# Substitutions in a nanobody against a Streptomyces transcriptional regulator

The starting design was a nanobody with no reliably predicted position on its target, a winged helix-turn-helix transcriptional regulator from Streptomyces.

Target sequence: MTRKRARDTDVCGVTAAVAVIDGKWKTLLLWLLEAGPHRPGELRRKIPDISEKVLTQALREMESDELVHREVHDVVPPKTVYSLTEEGRALSAALAPVAAWGHRRIDRLVAERVVPS

Starting binder sequence: QVQLVESGGGLVQAGGSLRLSCVVSGSISSVNYVGWYRQAPGKQRELVAAIFGASSTYYVDSVKGRFTISKDNAKKTVYLQMNSLKPEDTADYFCNLRSFLGEEVNVWGQGTQVTVSS

The predicted pose of the binder on its target:
Amino acid sequence: MTRKRARDTDVCGVTAAVAVIDGKWKTLLLWLLEAGPHRPGELRRKIPDISEKVLTQALREMESDELVHREVHDVVPPKTVYSLTEEGRALSAALAPVAAWGHRRIDRLVAERVVPS
Amino acid sequence: QVQLVESGGGLVQAGGSLRLSCVVSGSISSVNYVGWYRQAPGKQRELVAAIFGASSTYYVDSVKGRFTISKDNAKKTVYLQMNSLKPEDTADYFCNLRSFLGEEVNVWGQGTQVTVSS
């Protein structure tokens, strides 16, 4: 017998969840798309620091992970719209307590920078 | 600049209800997070209820089924309906509004006291 190390995403639910939102932009995209469907240009306007290439790659990865749905309308030029899947909405809801923990941490760290004089 | 003003606190007997309001003044672009927190004397401030994104809600277990968070974008107001109040709900209640998109916003109100007597 020998312990077989599965990939962390195969045995740890937290690691699996983090893997699909890894990177700088995917949590922001998840949050934005919770408000409703968006075209890529609308997303770029709401995230001004993201390049078109990086946005496209993030959305493709999220589509591969079944978090977003891409719909391409048969018009000229083609119109692409992204929306959350049922799985994407479920993940967004599951992140609320993580966000709460993160907000407490942010508040603590900000207070520490202001206090010393 | 964004400011938050809470109201609706007060003294209530156990089993009673209160509705807290948090009025937002100033420009609000895209609101990503709205939460109600509470802080009892000598305790850390804790999240009670939140709306993040468009509709995802979170409630701490001790208030599930009793408290409801909601918002009215036209009135720029966030509500916390508190039913079946218990003495352990006694605290200062604060609202918090955050946005990560565009200008960063992290604003707290000054709080409203809720006191629940036996």
């Amino acid at each position: 017998m020998t312990r077989k190390r599965a990939r962390d995403t195969d045995v740890c639910g937290v690691t699996a969840a983090v893997a699909v939102i890894d990177g700088k932009w995917k949590t922001l995209l998840l949050w934005l798309l919770e408000a409703g469907p968006h075209r890529p240009g609308e997303l770029r306007r709401k995230i001004p620091d993201i390049s078109e290439k990086v946005l496209t790659q993030a959305l493709r990865e999220m589509e591969s992970d079944e978090l977003v749905h891409r719909e391409v309308h048969d018009v000229v030029p083609p119109k692409t719209v992204y929306s959350l899947t049922e799985e994407g909405r479920a993940l967004s809801a599951a992140l609320a307590p993580v966000a709460a923990w993160g907000h407490r941490r942010i508040d603590r760290l900000v207070a520490e920078r202001v206090v010393p004089s | 600049q964004v400011q938050l003003v809470e109201s609706g606190g007060g003294l209530v007997q156990a089993g009673g209800s209160l509705r807290l309001s948090c009025v937002v003044s100033g420009s609000i672009s895209s609101v990503n997070y709205v939460g109600w927190y509470r802080q009892a004397p000598g305790k850390q401030r804790e999240l009670v209820a939140a709306i993040f994104g468009a509709s995802s809600t979170y409630y701490v277990d001790s208030v599930k089924g009793r408290f409801t968070i909601s918002k009215d974008n036209a009135k720029k107001t966030v509500y916390l309906q508190m039913n079946s109040l218990k003495p352990e709900d006694t605290a200062d209640y604060f609202c918090n509004l955050r946005s990560f998109l565009g200008e960063e916003v992290n604003v707290w109100g000054q709080g409203t006291q809720v006191t629940v007597s036996s």

All structures were predicted, and each effect came from comparing computed interfaces, not from measurement. Each trial modified the best design so far, called the reference. Residues are numbered sequentially along each chain, and CDR1, CDR2 and CDR3 are the binder's variable loops.

## 1. Positions 52, 55 and 98

Phenylalanine 52 to glycine and serine 55 to asparagine in CDR2, with arginine 98 to leucine in CDR3, were predicted to underperform the reference. The set removed an aromatic ring and a positive charge, but neither design had a dependable pose from which to trace the loss.

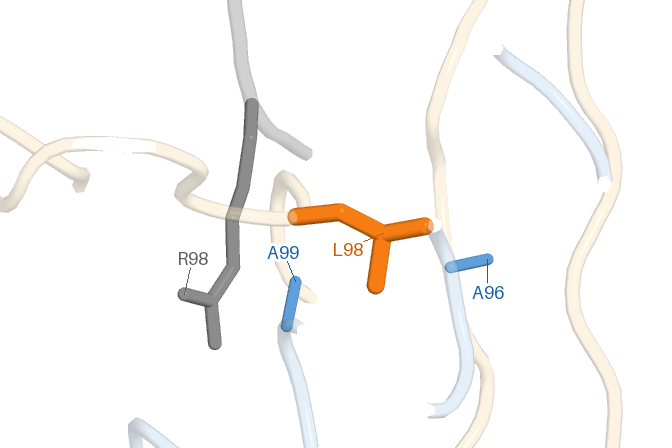
Arginine 98 to leucine near target Ala96 and Ala99, with the old binder laid onto the new pose, the old side chain gray, the new one orange and target residues blue. The close-ups each come from a single predicted structure, whose polar contacts are dashed; some don't hold up in repeat predictions, and the text doesn't count them.

## 2. Position 52

Carrying phenylalanine 52 to tyrosine, the modelled complex appeared less stable than the reference. The substitution added only a hydroxyl, and with the binder's placement still uncertain, its cost went unexplained.

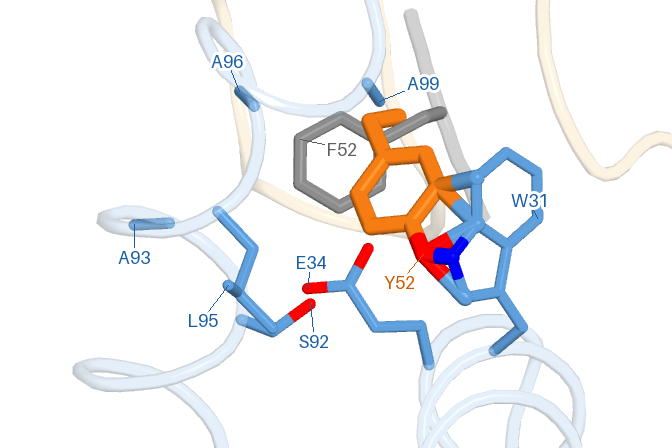
Phenylalanine 52 to tyrosine, with target Trp31, Glu34, Ala96 and Ala99.

## 3. Position 32

The asparagine 32 to glutamine variant was predicted to bind about as strongly as the reference. Lengthening this CDR1 amide by one carbon left the pose unresolved, and the substitution was dropped.

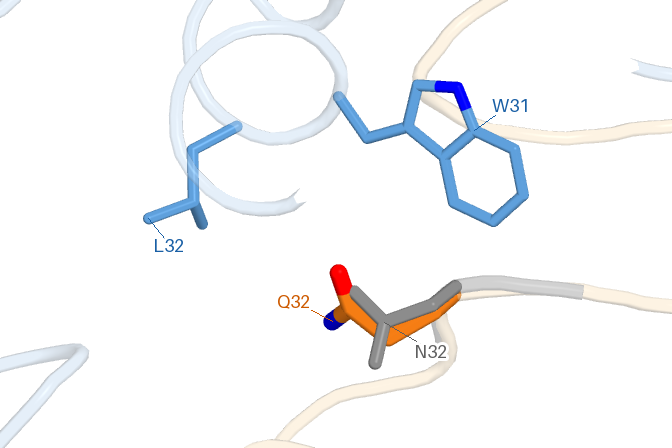
Asparagine 32 to glutamine, with target Trp31 and Leu32.

## 4. Position 32

With asparagine 32 to serine, predicted binding held roughly steady. A smaller polar side chain settled the pose no better than a longer one, so the starting design remained the reference.

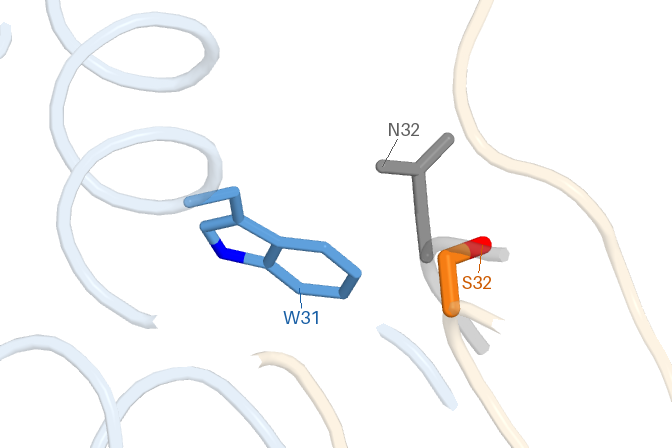
Asparagine 32 to serine, with target Trp31.

## 5. Position 33

Tyrosine 33 to glutamine, in CDR1, far outperformed the reference in the prediction. The binder took up a well-defined position for the first time, with its Gln33 lying against His103 on a target helix and forming a hydrogen bond to it. A slim, flexible amide may have fitted where the bulky ring could not. This variant became the reference.

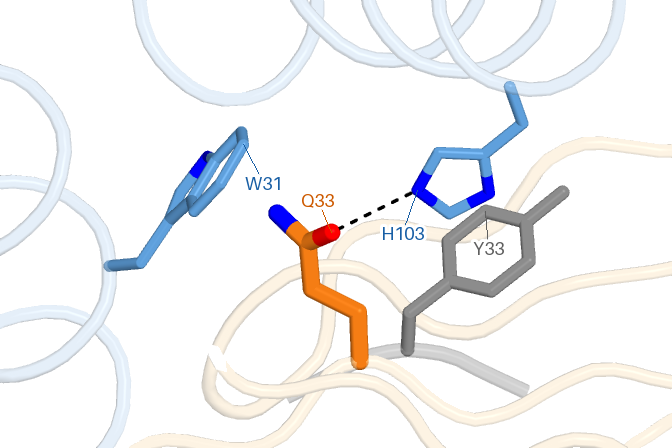
Tyrosine 33 to glutamine, with target Trp31 and His103.

## 6. Positions 30 and 101

Carrying serine 30 to aspartate in CDR1 and leucine 101 to tyrosine in CDR3, the modelled complex appeared more stable than the reference. Both substitutions were carried forward.

Binder Ser30 had only grazed target Lys46, whereas aspartate rested against it and formed a salt bridge. Binder Leu101 had met target Leu28. Tyrosine kept that contact and also reached Trp25 and the target loop of Ile47, Pro48 and Asp49, hydrogen bonding to both the backbone and side chain of Asp49. A broad ring with a polar tip seemed suited to this mixed surface. Binder Gln33 lost its packing against target His103, and the net gain could not be assigned to either substitution alone.

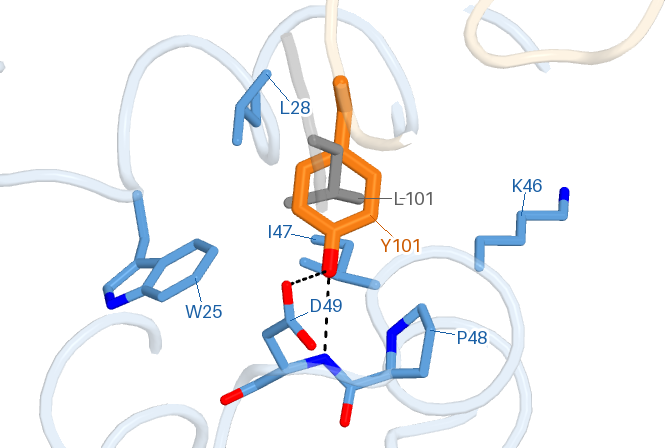
Leucine 101 to tyrosine, with target Trp25, Leu28, Ile47, Pro48 and Asp49.

## 7. Positions 58, 98 and 101

The variant with tyrosine 58 to glutamine in CDR2, arginine 98 to leucine and tyrosine 101 to asparagine was predicted to bind far less strongly. In the reference, binder Tyr58 covered target Ala96, Pro97 and Ala100, while binder Arg98 lay against target His103 and formed a salt bridge with Asp107. Removing two rings and that charge together probably withdrew too much support, and no reliable pose remained.

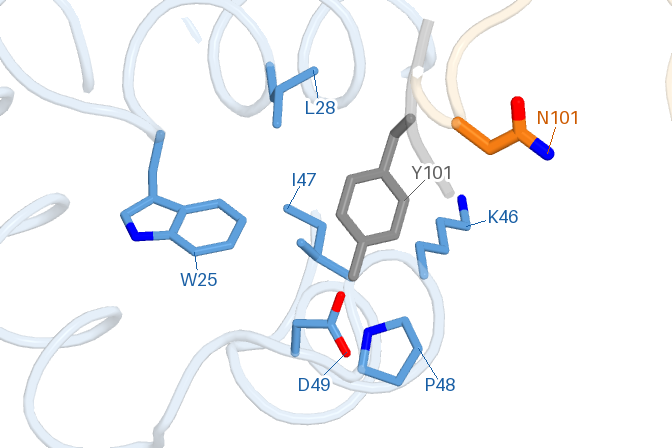
Tyrosine 101 to asparagine, laid onto the earlier design's pose, with target Trp25, Leu28 and Asp49.

## 8. Position 31

With valine 31 to leucine in CDR1, predicted binding worsened. Valine had brushed target Leu32, but leucine found no consistent partner. Binder Asp30 lost its packing against target Lys46, as did binder Phe100 against target Leu28 and Trp31, although binder Tyr101 gained contact with Lys46. Valine may therefore have served mainly to position the surrounding loops.

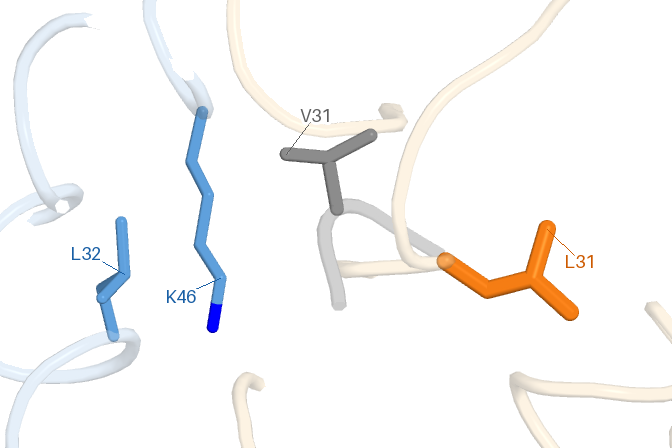
Valine 31 to leucine, with target Leu32 and Lys46.

## 9. Position 55

Serine 55 to histidine roughly matched the reference in the prediction and was not adopted. The backbone hydrogen bond to target Glu34 survived, as such bonds often do when a side chain changes. Histidine also leaned against Glu34, without evident benefit.

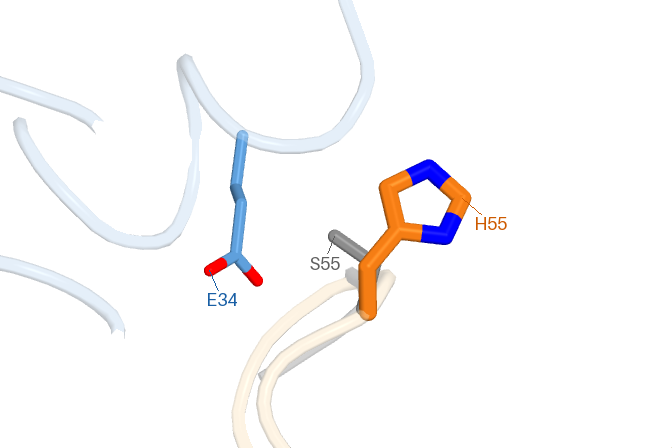
Serine 55 to histidine, with target Glu34.

## 10. Positions 30, 53 and 56

Carrying aspartate 30 to threonine, plus glycine 53 to tryptophan and serine 56 to histidine in CDR2, the modelled complex appeared far less stable than the reference and lost its defined pose. Binder Gly53 had skimmed target Trp31 and Glu34, and binder Ser56 had hydrogen bonded to Glu34 through backbone and side chain. Two large rings may have crowded this close approach, while threonine lacked the charge to pair with target Lys46.

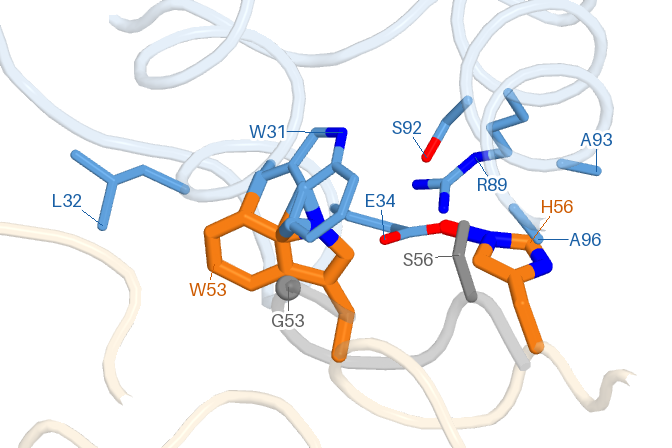
Serine 56 to histidine and glycine 53 to tryptophan, with target Trp31, Glu34 and Ser92.

## 11. Positions 52, 100 and 101

The variant with phenylalanine 52 to isoleucine, phenylalanine 100 to leucine and tyrosine 101 to glutamate was predicted to bind far less strongly. It could no longer be placed with confidence. The three rings had covered much of the target's nonpolar surface, including Trp25, Leu28 and Trp31. Glutamate may also have been repelled by target Asp49, though the trial did not separate these effects.

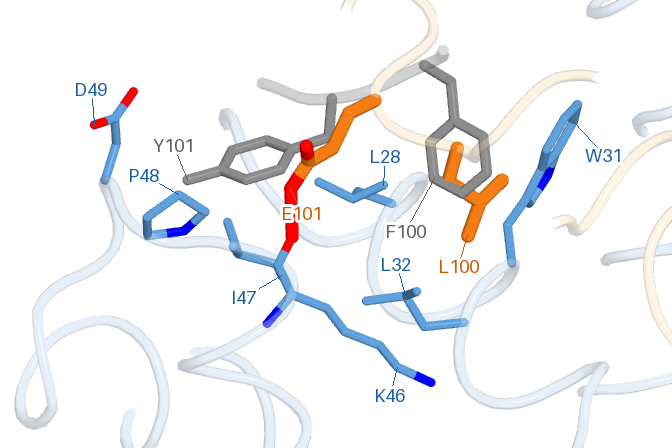
Tyrosine 101 to glutamate and phenylalanine 100 to leucine, with target Leu28, Trp31 and Asp49.

## 12. Position 53

With glycine 53 to alanine, predicted binding worsened sharply. Glycine had made only glancing contact with target Trp31 and Glu34, yet one added methyl group left the binder without a dependable pose. Tight space or backbone strain in this version of CDR2 was a possible cause, but the contacts did not establish one.

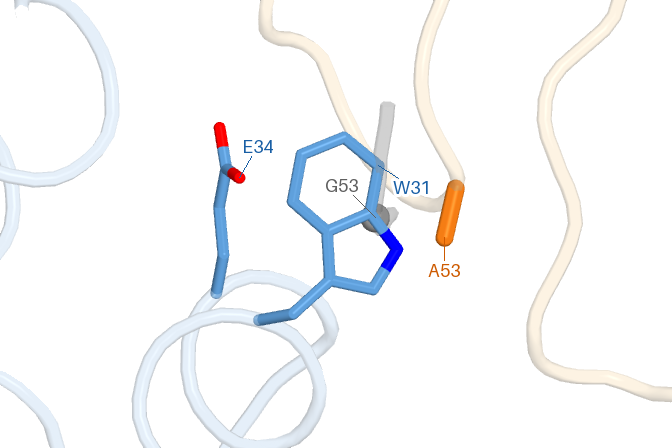
Glycine 53 to alanine, with target Trp31 and Glu34.

## 13. Position 52

Phenylalanine 52 to isoleucine, on its own, was predicted to perform about as well as the reference. Phenylalanine had touched target Trp31, Ala96, Ala99, Ala100 and His103, and isoleucine retained the first three. A branched hydrophobic group apparently sufficed, suggesting that the loss in trial 11 involved the CDR3 substitutions. The reference kept Phe52.

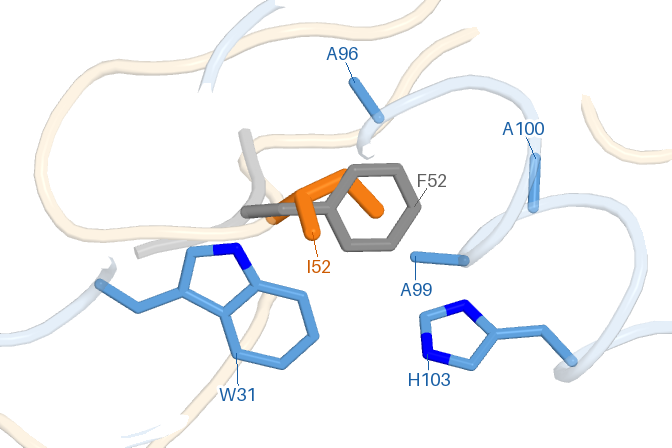
Phenylalanine 52 to isoleucine, with target Trp31, Ala96, Ala99, Ala100 and His103.

## 14. Positions 56 and 101

Carrying serine 56 to valine and tyrosine 101 to glutamine, the modelled complex appeared far less stable than the reference. Valine touched target Glu34 and Ala93 but made neither of serine's hydrogen bonds to Glu34. Glutamine merely grazed target Lys46, Ile47 and Pro48, giving up tyrosine's broad packing and its bonds to Asp49. These losses probably outweighed the renewed packing of binder Gln33 against target His103.

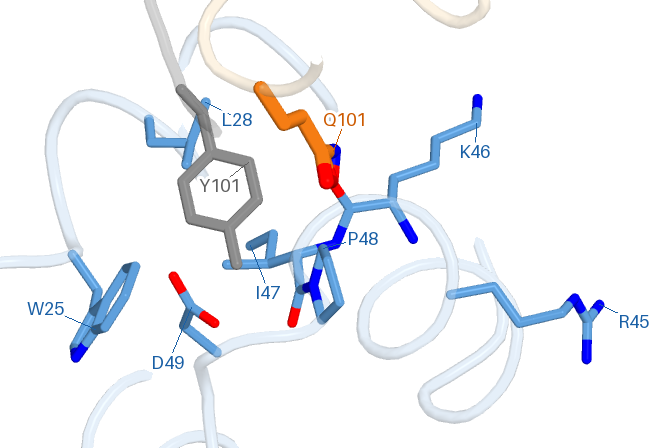
Tyrosine 101 to glutamine, with target Trp25, Lys46, Ile47, Pro48 and Asp49.

## 15. Positions 53, 55 and 56

The variant with glycine 53 to alanine, serine 55 to histidine and serine 56 to threonine was predicted to bind more strongly, and it became the reference.

Alanine sat against target Trp31 and Glu34, which glycine had scarcely reached, and histidine added contact with Glu34. Threonine, which carries both a hydroxyl and a methyl group, preserved serine's two hydrogen bonds to Glu34, added one to target Ser92 and touched Ala96.

Alone, the alanine had been very damaging and the histidine neutral. The three neighbours may have seated the loop in a way that accommodated the alanine, but threonine was not tested alone and could not be given sole credit.

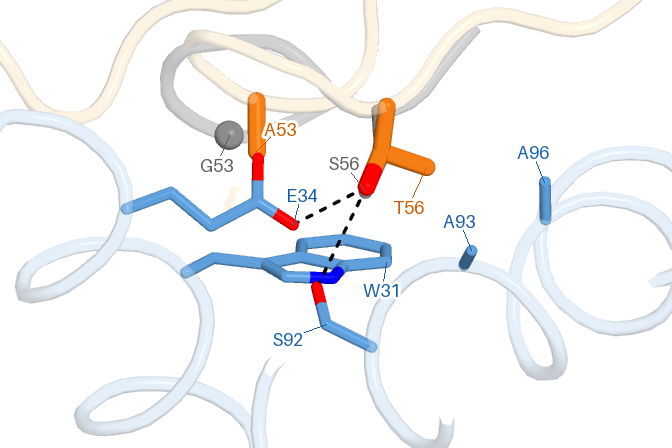
Serine 56 to threonine and glycine 53 to alanine, with target Trp31, Glu34, Ser92 and Ala96.

## 16. Positions 30, 52 and 101

With aspartate 30 to serine, phenylalanine 52 to isoleucine and tyrosine 101 to leucine, predicted binding worsened. The salt bridge to target Lys46 gave way to a hydrogen bond, and isoleucine again missed target Ala100 and His103. Leucine reached only target Leu32 and Ile47, with no hydroxyl to offer Asp49. Since isoleucine had been tolerated earlier, the other two substitutions were the likelier causes.

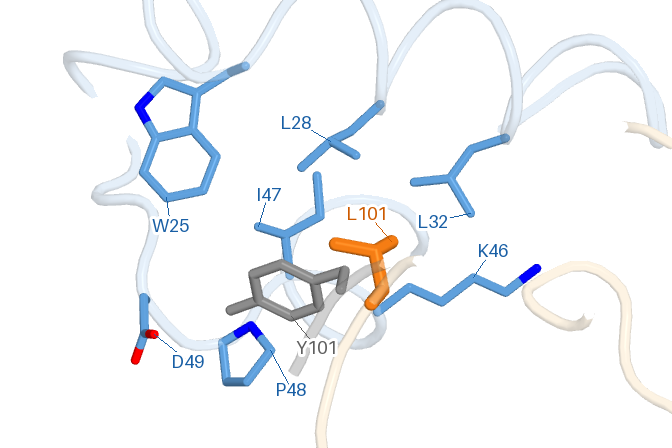
Tyrosine 101 to leucine, with target Trp25, Leu32, Ile47 and Asp49.

## 17. Positions 53, 58 and 100

Alanine 53 to glycine, tyrosine 58 to histidine and phenylalanine 100 to leucine together underperformed the reference in the prediction. Glycine loosened the contact with target Trp31 and Glu34, histidine kept tyrosine's three partners, and leucine held target Leu28 and Trp31 but lost Leu32. The binder's framework Leu47 also parted from target Ala100, and its Thr56 from target Ala96. Three smaller side chains seemed to thin the packing across the interface.

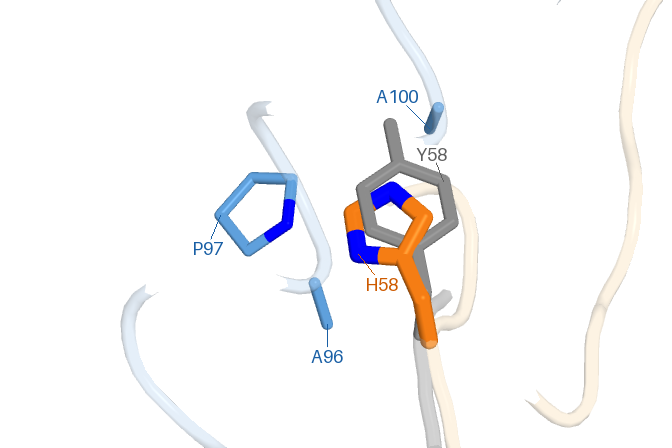
Tyrosine 58 to histidine, with target Ala96, Pro97 and Ala100.

## 18. Positions 30, 53 and 54

Carrying aspartate 30 to glutamine, alanine 53 to methionine and alanine 54 to arginine, the modelled complex appeared far less stable than the reference. Both larger CDR2 residues gained contacts: methionine reached target Leu30, while arginine kept alanine's contacts with target Glu34 and Ala35, adding Trp31 and a backbone hydrogen bond to Glu34.

However, the salt bridge to target Lys46 vanished, binder Phe52 left target Trp31, and binder Thr56 lost its backbone bond to Glu34 and its bond to target Ser92. The added bulk may have displaced interactions worth more than those it made.

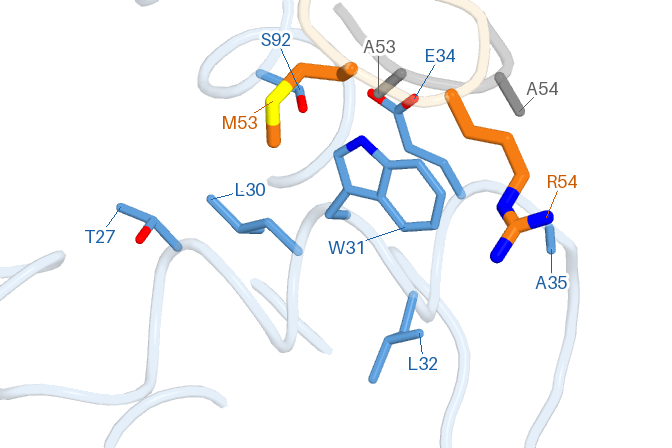
Alanine 53 to methionine and alanine 54 to arginine, with target Leu30, Trp31, Glu34 and Ala35.

## 19. Positions 52 and 58

The variant with phenylalanine 52 to tyrosine and tyrosine 58 to threonine was predicted to bind less strongly. Binder Tyr52 kept phenylalanine's contacts and hydrogen bonded to the backbone of target Ala100, and binder Asn106 gained a bond to target Asp107. Threonine, however, only brushed target Ala96 where a ring had covered Ala96, Pro97 and Ala100, and binder Leu47 lost Ala100. The lost cover was a plausible cause, although Tyr52 had also been unfavourable in trial 2.

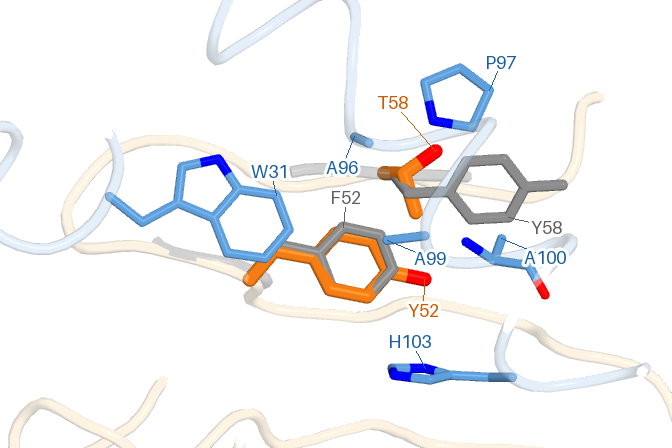
Phenylalanine 52 to tyrosine and tyrosine 58 to threonine, with target Trp31, Ala96, Pro97 and Ala100.

## What the target asked of a binder

The best design came from trial 15 and was predicted to bind far better than the start, in a well-defined pose. It had acquired Asp30, Gln33, Ala53, His55, Thr56 and Tyr101.

Final binder sequence: QVQLVESGGGLVQAGGSLRLSCVVSGSISDVNQVGWYRQAPGKQRELVAAIFAAHTTYYVDSVKGRFTISKDNAKKTVYLQMNSLKPEDTADYFCNLRSFYGEEVNVWGQGTQVTVSS

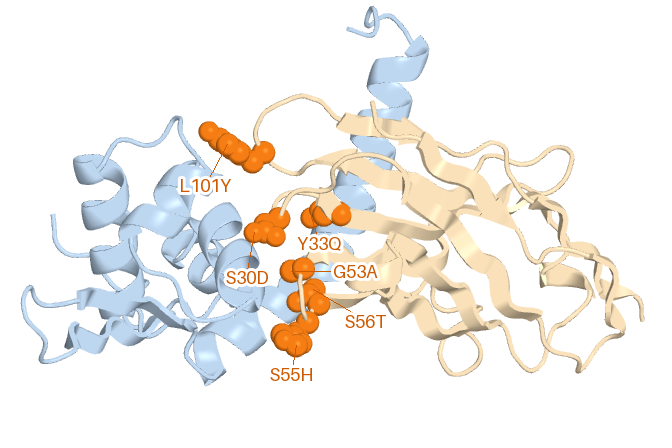
The whole final complex, with the target pale blue, the binder pale orange and side chains that differ from the start as orange spheres.

The predictions favoured glutamine at binder position 33, hydrogen bonded to target His103, which was the only gain traced to a single substitution. They also favoured hydrophobic cover for the target's helices: phenylalanine at binder position 52 against Trp31, Ala96 and Ala99 (isoleucine was tolerated), tyrosine at 58 over Pro97, and phenylalanine at 100 against Leu28, Trp31 and Leu32. At binder position 101, tyrosine combined such cover with hydrogen bonds to target Asp49.

The preferred design paired binder Asp30 with target Lys46, and binder Arg98 with target Asp107. Its CDR2 gripped target Glu34 with small residues at 53 and 54, backbone hydrogen bonds from 55 and 56, and a hydroxyl at 56.

The predictions disfavoured leucine at binder position 31, and sets that put bulk at 53, shrank the rings at 58, 100 or 101, or removed the salt bridges. Extra contacts alone did not ensure a gain, and alanine at 53 was favoured only in company with His55 and Thr56.